How do you grip a surface that is greasy in one place and charged right beside it? Our site on pyruvate synthase, from an unclassified Caldivirga, sets leucine, isoleucine and phenylalanine among glutamates and arginines. A binder has to cover the hydrocarbon without stranding a charge away from water. The structures here are computed rather than measured, so take every effect on binding as a prediction.

Here is the target: MEKLNRVDVTFYGRGGQGAVTAAQVLAEAAIHSGLFASAFPEYGAERRGAPVRAYVRIANQYLGIREPIEKPDISVVFDTRLVEIFNIINITNPNGVIVINSGEDYARQLMSRFKGKVVYVDAYGISMKYLGRAIVNTPMLGALLRVINMVNIEVVKDLIKSTFRGRVGQLNADAIDEAYKAARVIP

And here is our starting nanobody: QVQLQESGGGLVQAGDSLRLSCAASGRTSIIQLMGWFRQAPGKEREFVAASSTKTYYADSVKGRFTISRNNAKNTVYLQMNSLKPEDTAVYYCVAARFVFEDLITIEEGYSYWGQGTQVTVSS

Predicted complex (target, then binder):
Amino acid sequence: MEKLNRVDVTFYGRGGQGAVTAAQVLAEAAIHSGLFASAFPEYGAERRGAPVRAYVRIANQYLGIREPIEKPDISVVFDTRLVEIFNIINITNPNGVIVINSGEDYARQLMSRFKGKVVYVDAYGISMKYLGRAIVNTPMLGALLRVINMVNIEVVKDLIKSTFRGRVGQLNADAIDEAYKAARVIP
Amino acid sequence: QVQLQESGGGLVQAGDSLRLSCAASGRTSIIQLMGWFRQAPGKEREFVAASSTKTYYADSVKGRFTISRNNAKNTVYLQMNSLKPEDTAVYYCVAARFVFEDLITIEEGYSYWGQGTQVTVSS
């Protein structure tokens, strides 16, 4: 390969919110697309309710790295309160992206403090509409796909559907599509 | 792409123990969650237990049943102690590619199912 193409992604959630599962789906989607990827949780991620990180590395060549990501290119934030808890503005690559479950007002406040791009989506609203669930990991994947060119949304949808029986798989795929369309990129 | 094979069912007396096994074959590297559902005659299927990085149990079996995994053999076990006539059912091994914790107890959360093994507990 003439040019290294890589992205480091960190998911931020609370225990039980599905951040680790979202990371695993993203990594597997990348692998299914012929890329190299790994996903792993921060140690102690199993504590329920506690702030948790899950790390994903994706590249067009094997990197052999399985360490915490100190300066992610993309930070995916399931809850706005995690921004301060994990110091996300300062640790996210200033040329990078924060993808956040929030409304416009919070996202614009965040953009005034962060040099890179902000992607926001009402992931709770979408999850309740399509899935009847408060867990936002599926729509947050949809919003993330607005800014990861290396990973195909159809592959992500197929992987999600592959875990379920009946209409639950299609409802999750629909939630991904809705979040992808509804997400807003600022500036 | 994933096949599940149960074994270890049979007829026992109330108070006895049984150990069920389920071996996975095929593309087993994609499996994050394995577990058990059961269906008593004339009843709906119900969740029994599941194992990933954590273990999960239905309230009706908690303290009596223990789920465990041998990842090297891609096998999950259900140790059933203090069996009661109401435990009589066909026991199905189940598996899922990803863990969705709010769907652990729901059939739709599992895309892979075994053919079932009969457990009968007589009085």

Numbering runs sequentially along each chain and follows no antibody scheme. The binder works mostly through CDR3, which lies across target helices bearing T21, E28 and T163 and reaches loops bearing R133, F164 and R165. We compare each candidate with the best design so far, which I call the reference.

We begin in CDR3 with E101→P, and the predicted consequence for complex formation is a loss. The glutamate only grazes the target's G16, whereas proline rests against G16 and G18. Closer contact evidently isn't enough. Proline removes a charge and restricts the backbone, and either could be the cost.

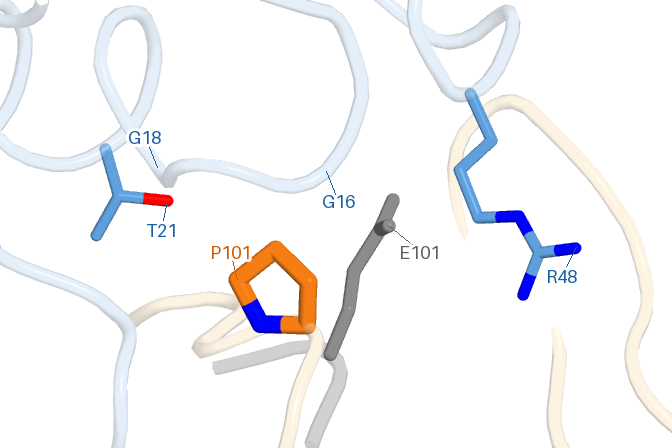
E101→P near the target's G16, G18, T21 and R48, with the old side chain gray, the new one orange and target residues blue. Dashes in these pictures mark polar contacts in a single prediction; the text follows the consensus of the predictions, so the two can differ.

What Q32→F, in CDR1, does to predicted binding is reduce it sharply. The glutamine just brushes the target's Q24, and with phenylalanine there is no reliable model of the complex. Perhaps a ring with no polar group is poor company for the target's Q24 and E28.

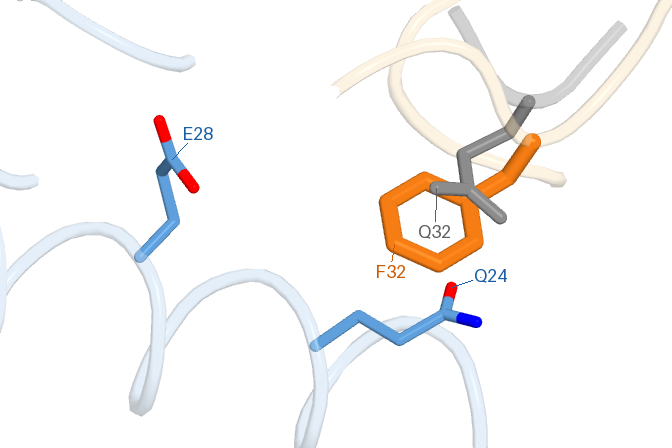
Q32→F with the target's Q24 and E28.

When E108→Y is applied in CDR3, the expected hold on the target weakens greatly. The glutamate lies against the target's V168 and makes a backbone-to-backbone hydrogen bond with R165. Tyrosine could in principle keep that bond, yet the binder finds no convincing placement. The ring's bulk or the missing charge may be responsible.

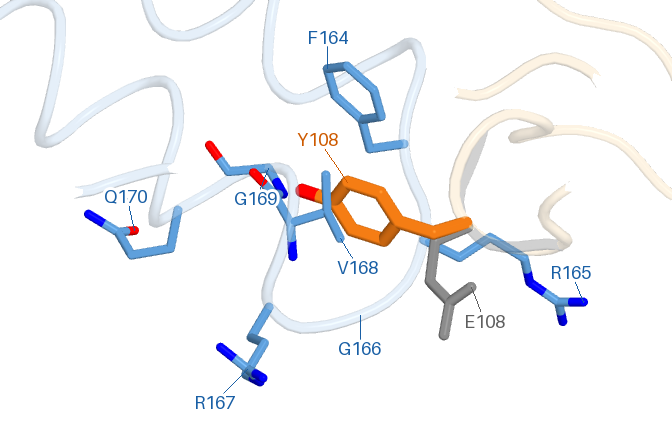
E108→Y, laid onto the earlier design's pose, near the target's F164, R165 and V168.

Further along the loop comes S111→Y, and its computed consequence is no real difference. Serine hydrogen-bonds to the backbone of the target's S162. Tyrosine gives that up and leans on S162, T163 and F164, while the main-chain bond to T163 survives. It looks like an even trade, so we keep serine.

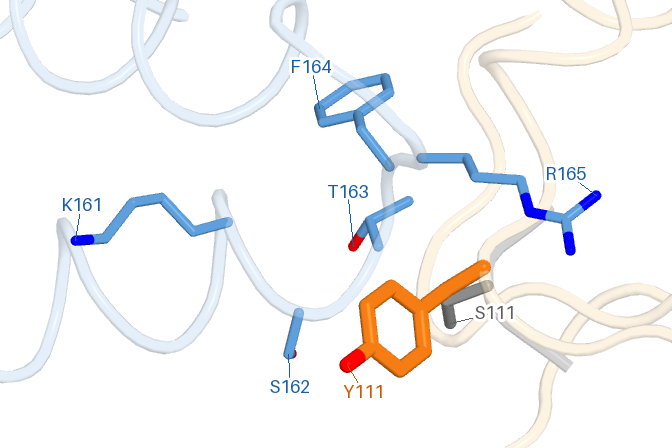
S111→Y beside the target's S162, T163 and F164.

What L103→V does to modelled binding is essentially nothing. Leucine sits against the target's F164, and the shorter valine scarcely reaches F164 or R133. Meanwhile the binder's F100 picks up the target's I160, which may compensate. Leucine stays.

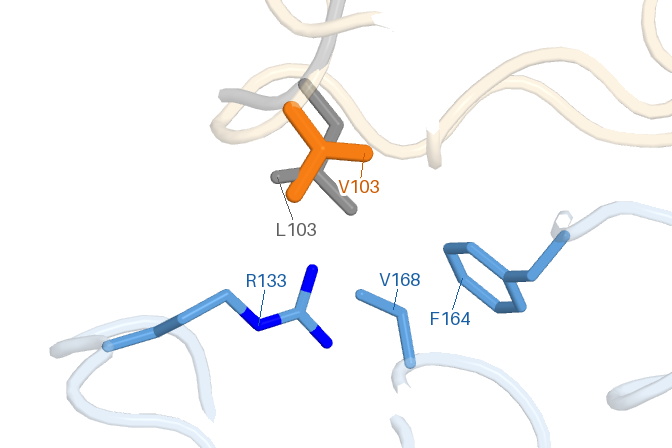
L103→V with the target's R133, F164 and V168.

When D102→Y and E108→V are applied together, binding is predicted to fall steeply. The aspartate forms a salt bridge with the target's R133 and touches I135, while the glutamate lies by R165 and V168. We have removed two negative charges near target arginines and have no trustworthy complex to inspect, so we can't divide the blame.

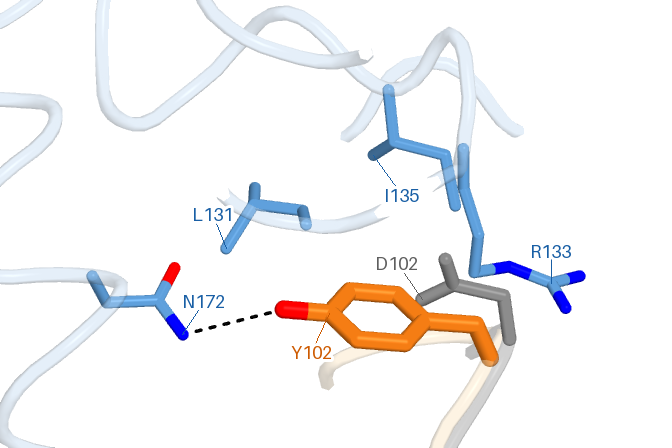
D102→Y among the target's L131, R133, I135 and N172.

Now take Q32→Y with F98→Y, for which the predicted consequence is a gain. Y32 settles against the target's Q24 and hydrogen-bonds to E28. In CDR3, Y98 keeps the phenylalanine's contacts with the target's Q24, V25, E28 and L159 and its backbone bond to T163. It adds contact with T21 and T163, and its own hydrogen bond to E28.

Notice the chemistry: a tyrosine can cover hydrocarbon and offer a hydroxyl to a carboxylate. That may be what phenylalanine lacks at position 32, although neither tyrosine is tested alone. This pair becomes the reference.

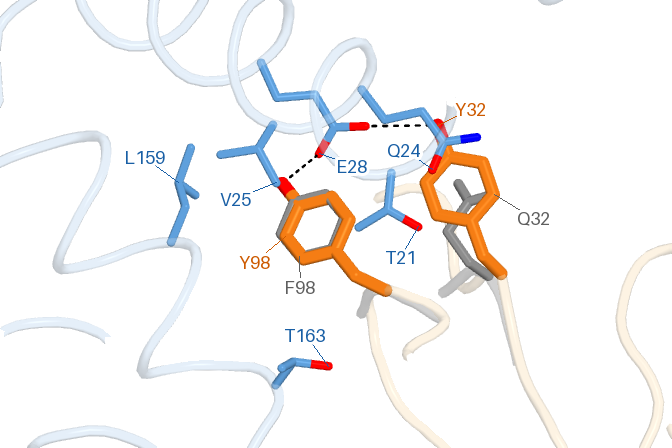
F98→Y and Q32→Y with the target's T21, Q24, V25, E28, L159 and T163.

What Y98→K with F100→M does to expected binding is cut it severely. The original rings together cover the target's T21, V25, L159, T163 and F164, and without them no dependable complex emerges. Lysine might seem a partner for the target's E28, but it also brings a charge toward nonpolar surface, and methionine lacks a ring's flat face. Either swap could be the trouble.

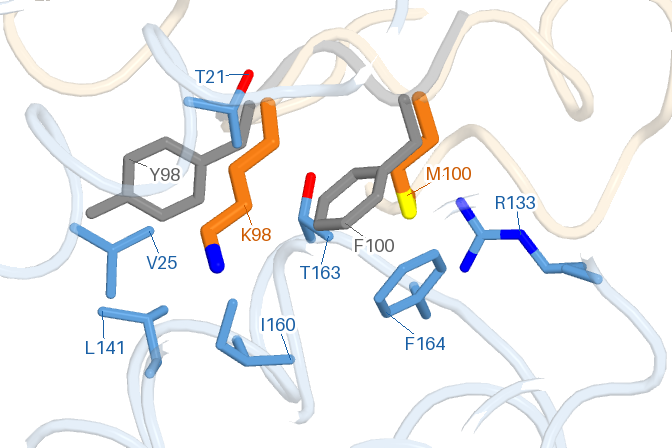
Y98→K and F100→M, laid onto the earlier design's pose, near the target's T21, V25, I160, T163 and F164.

When F100→Y is applied alone, the predicted association weakens drastically. Phenylalanine nestles against the target's T21, T163 and F164, and one added hydroxyl leaves the binder's position uncertain. My inference is that this spot is snug and offers the hydroxyl no good partner. The same change can mean quite different things two residues apart.

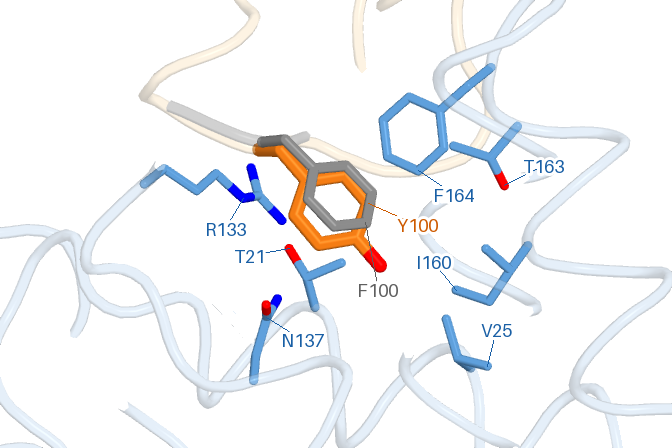
F100→Y among the target's T21, V25, N137, I160, T163 and F164.

For G109→N, also in CDR3, the computed consequence is a large loss. Glycine only skims the target's T163 and F164, yet asparagine yields no credible complex. A residue with so little contact can still matter, perhaps because there is no room for a polar side chain of this size.

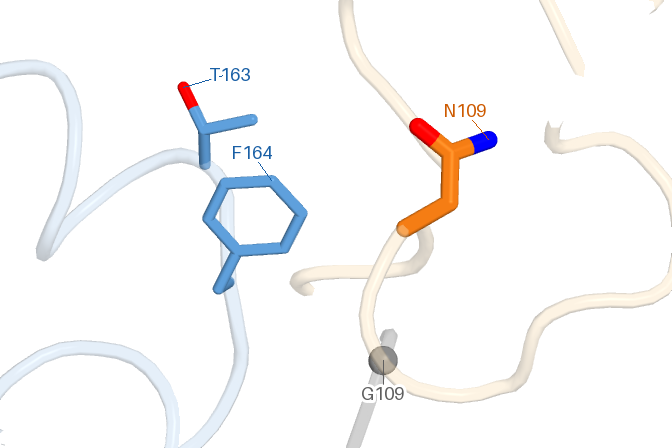
G109→N beside the target's T163 and F164.

What S111→A does to predicted binding is improve it. Alanine keeps the main-chain bond to the target's T163 and the contact with T163 and F164. The serine's bond to the target's S162 goes, as does the backbone bond from the binder's R97 to T163. Lost bonds hardly explain a gain, though a small polar group may have been costly to pull out of water. A111 joins the reference.

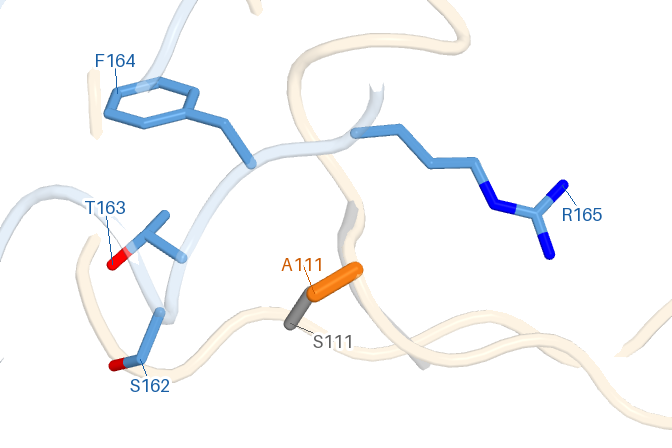
S111→A with the target's S162, T163, F164 and R165.

When G109→T and A111→S are applied together, modelled binding weakens greatly. Threonine makes the same faint contact as glycine, and serine bonds to the target backbone at S162 and T163. Elsewhere the binder's K54 gains a bond to the target's E46 and R97 regains its bond to T163, while D102 leaves R133 and I135. The branched threonine may be displacing the loop, but we have also undone a helpful swap, so it can't take all the blame.

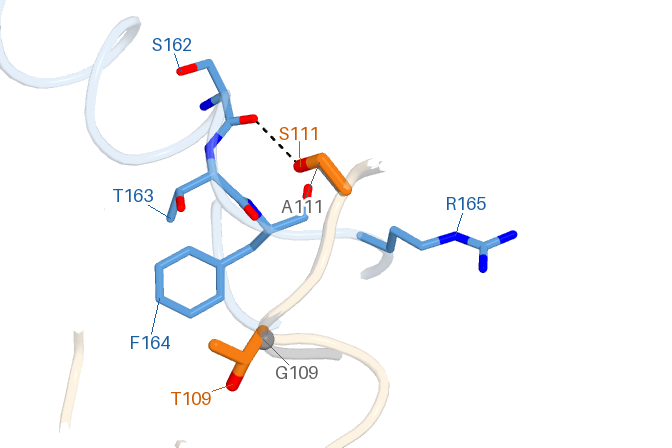
G109→T and A111→S near the target's S162, T163, F164 and R165.

Next door is Y110→T, whose predicted consequence is a heavy loss. The tyrosine has only glancing contact with the target's T163 and R165, but with threonine the complex can't be modelled reliably. Those contacts don't account for it. Possibly the ring supports the shape of CDR3 itself.

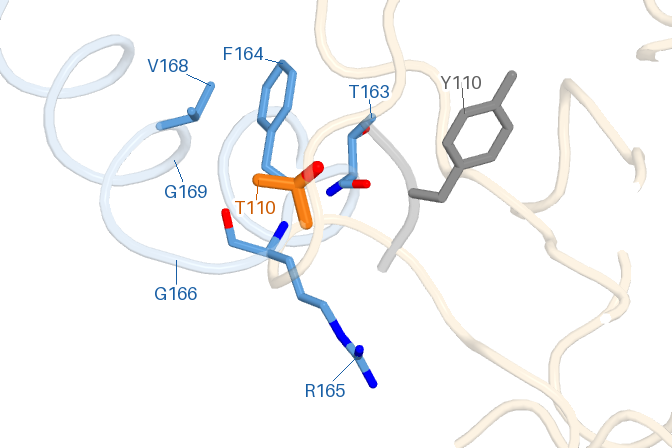
Y110→T, laid onto the earlier design's pose, near the target's T163, F164 and R165.

What E108→W does to computed binding is lower it greatly. Tryptophan keeps the backbone bond to the target's R165 and the contact with V168, and spreads onto R133 and F164. The binder's F100 and L103 reach the target's I135, while D102 loses both I135 and its salt bridge to R133. Every replacement tried at 108 is uncharged, which suggests the acid suits this arginine-rich edge.

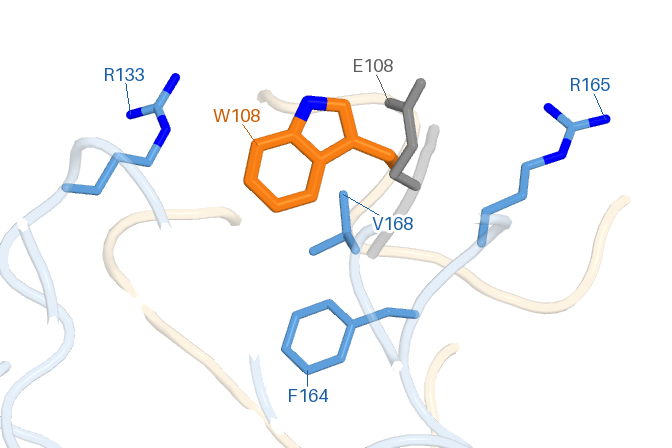
E108→W with the target's R133, F164, R165 and V168.

When G109→D is applied, the expected grip weakens dramatically. Glycine's light touch on the target's T163 and F164 gives way to a binder with no settled placement. Aspartate is about the size of asparagine, and it would probably press a charge against the target's aromatic ring.

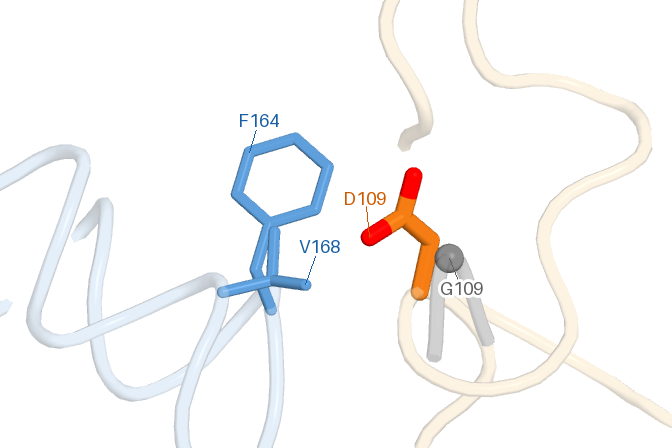
G109→D near the target's F164 and V168.

With G109→A, the predicted consequence for the complex is a gain. Alanine, like glycine, only grazes the target's T163 and F164, so the visible changes lie elsewhere. The binder's R97 regains its contact and backbone bond with T163, F100 reaches the target's I135, and E101 is no longer close to the like-charged target E46.

The binder's D102 loses its salt bridge to R133 here too, so that loss alone needn't sink a candidate. A methyl group may steady the loop while fitting where larger, polar groups cannot. We keep this swap.

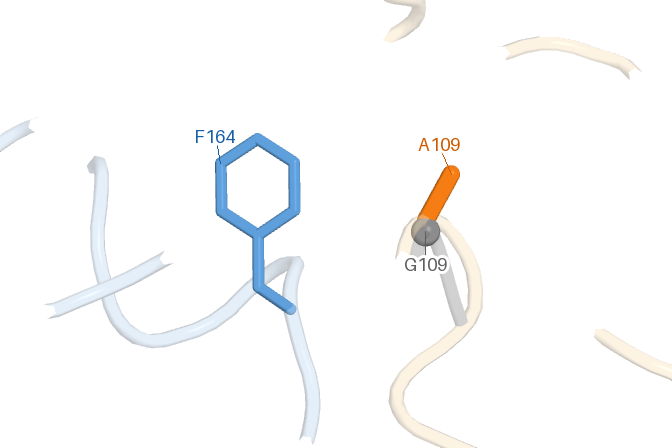
G109→A beside the target's F164.

That gives us the best design overall, carrying Q32→Y, F98→Y, G109→A and S111→A. It is predicted to bind far better than the start, with a confidently modelled interface.

Its sequence is: QVQLQESGGGLVQAGDSLRLSCAASGRTSIIYLMGWFRQAPGKEREFVAASSTKTYYADSVKGRFTISRNNAKNTVYLQMNSLKPEDTAVYYCVAARYVFEDLITIEEAYAYWGQGTQVTVSS

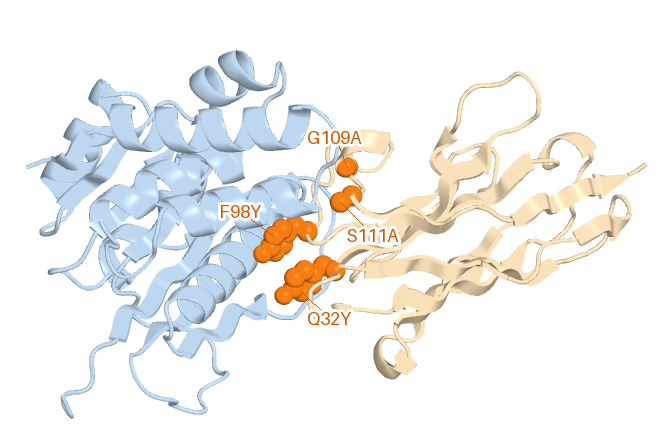
The whole final complex, with the target pale blue, the binder pale orange and side chains that differ from the start as orange spheres.

So what does this target want? Around its Q24 and E28, the predictions favor the pair of tyrosines at binder positions 32 and 98, which combine ring contact with hydrogen bonds, alongside a salt bridge from the binder's R97. At 100 they favor plain phenylalanine, lying against the target's T21, I135, T138, T163 and F164, with leucine nearby at 103, where valine is tolerated.

Along the target's T163 to R165, the favored design makes backbone hydrogen bonds through binder positions 97, 98, 108 and 111, with alanines at 109 and 111. It retains Y110, E108 and E101, the last now paired with the target's R48.

The predictions argue against proline at 101, phenylalanine at 32, a hydroxyl on the ring at 100, aromatics at 108, threonine at 110 and larger polar residues at 109. They favor giving each polar group a partner, and keeping side chains small where the loop seems to pass closest to the target.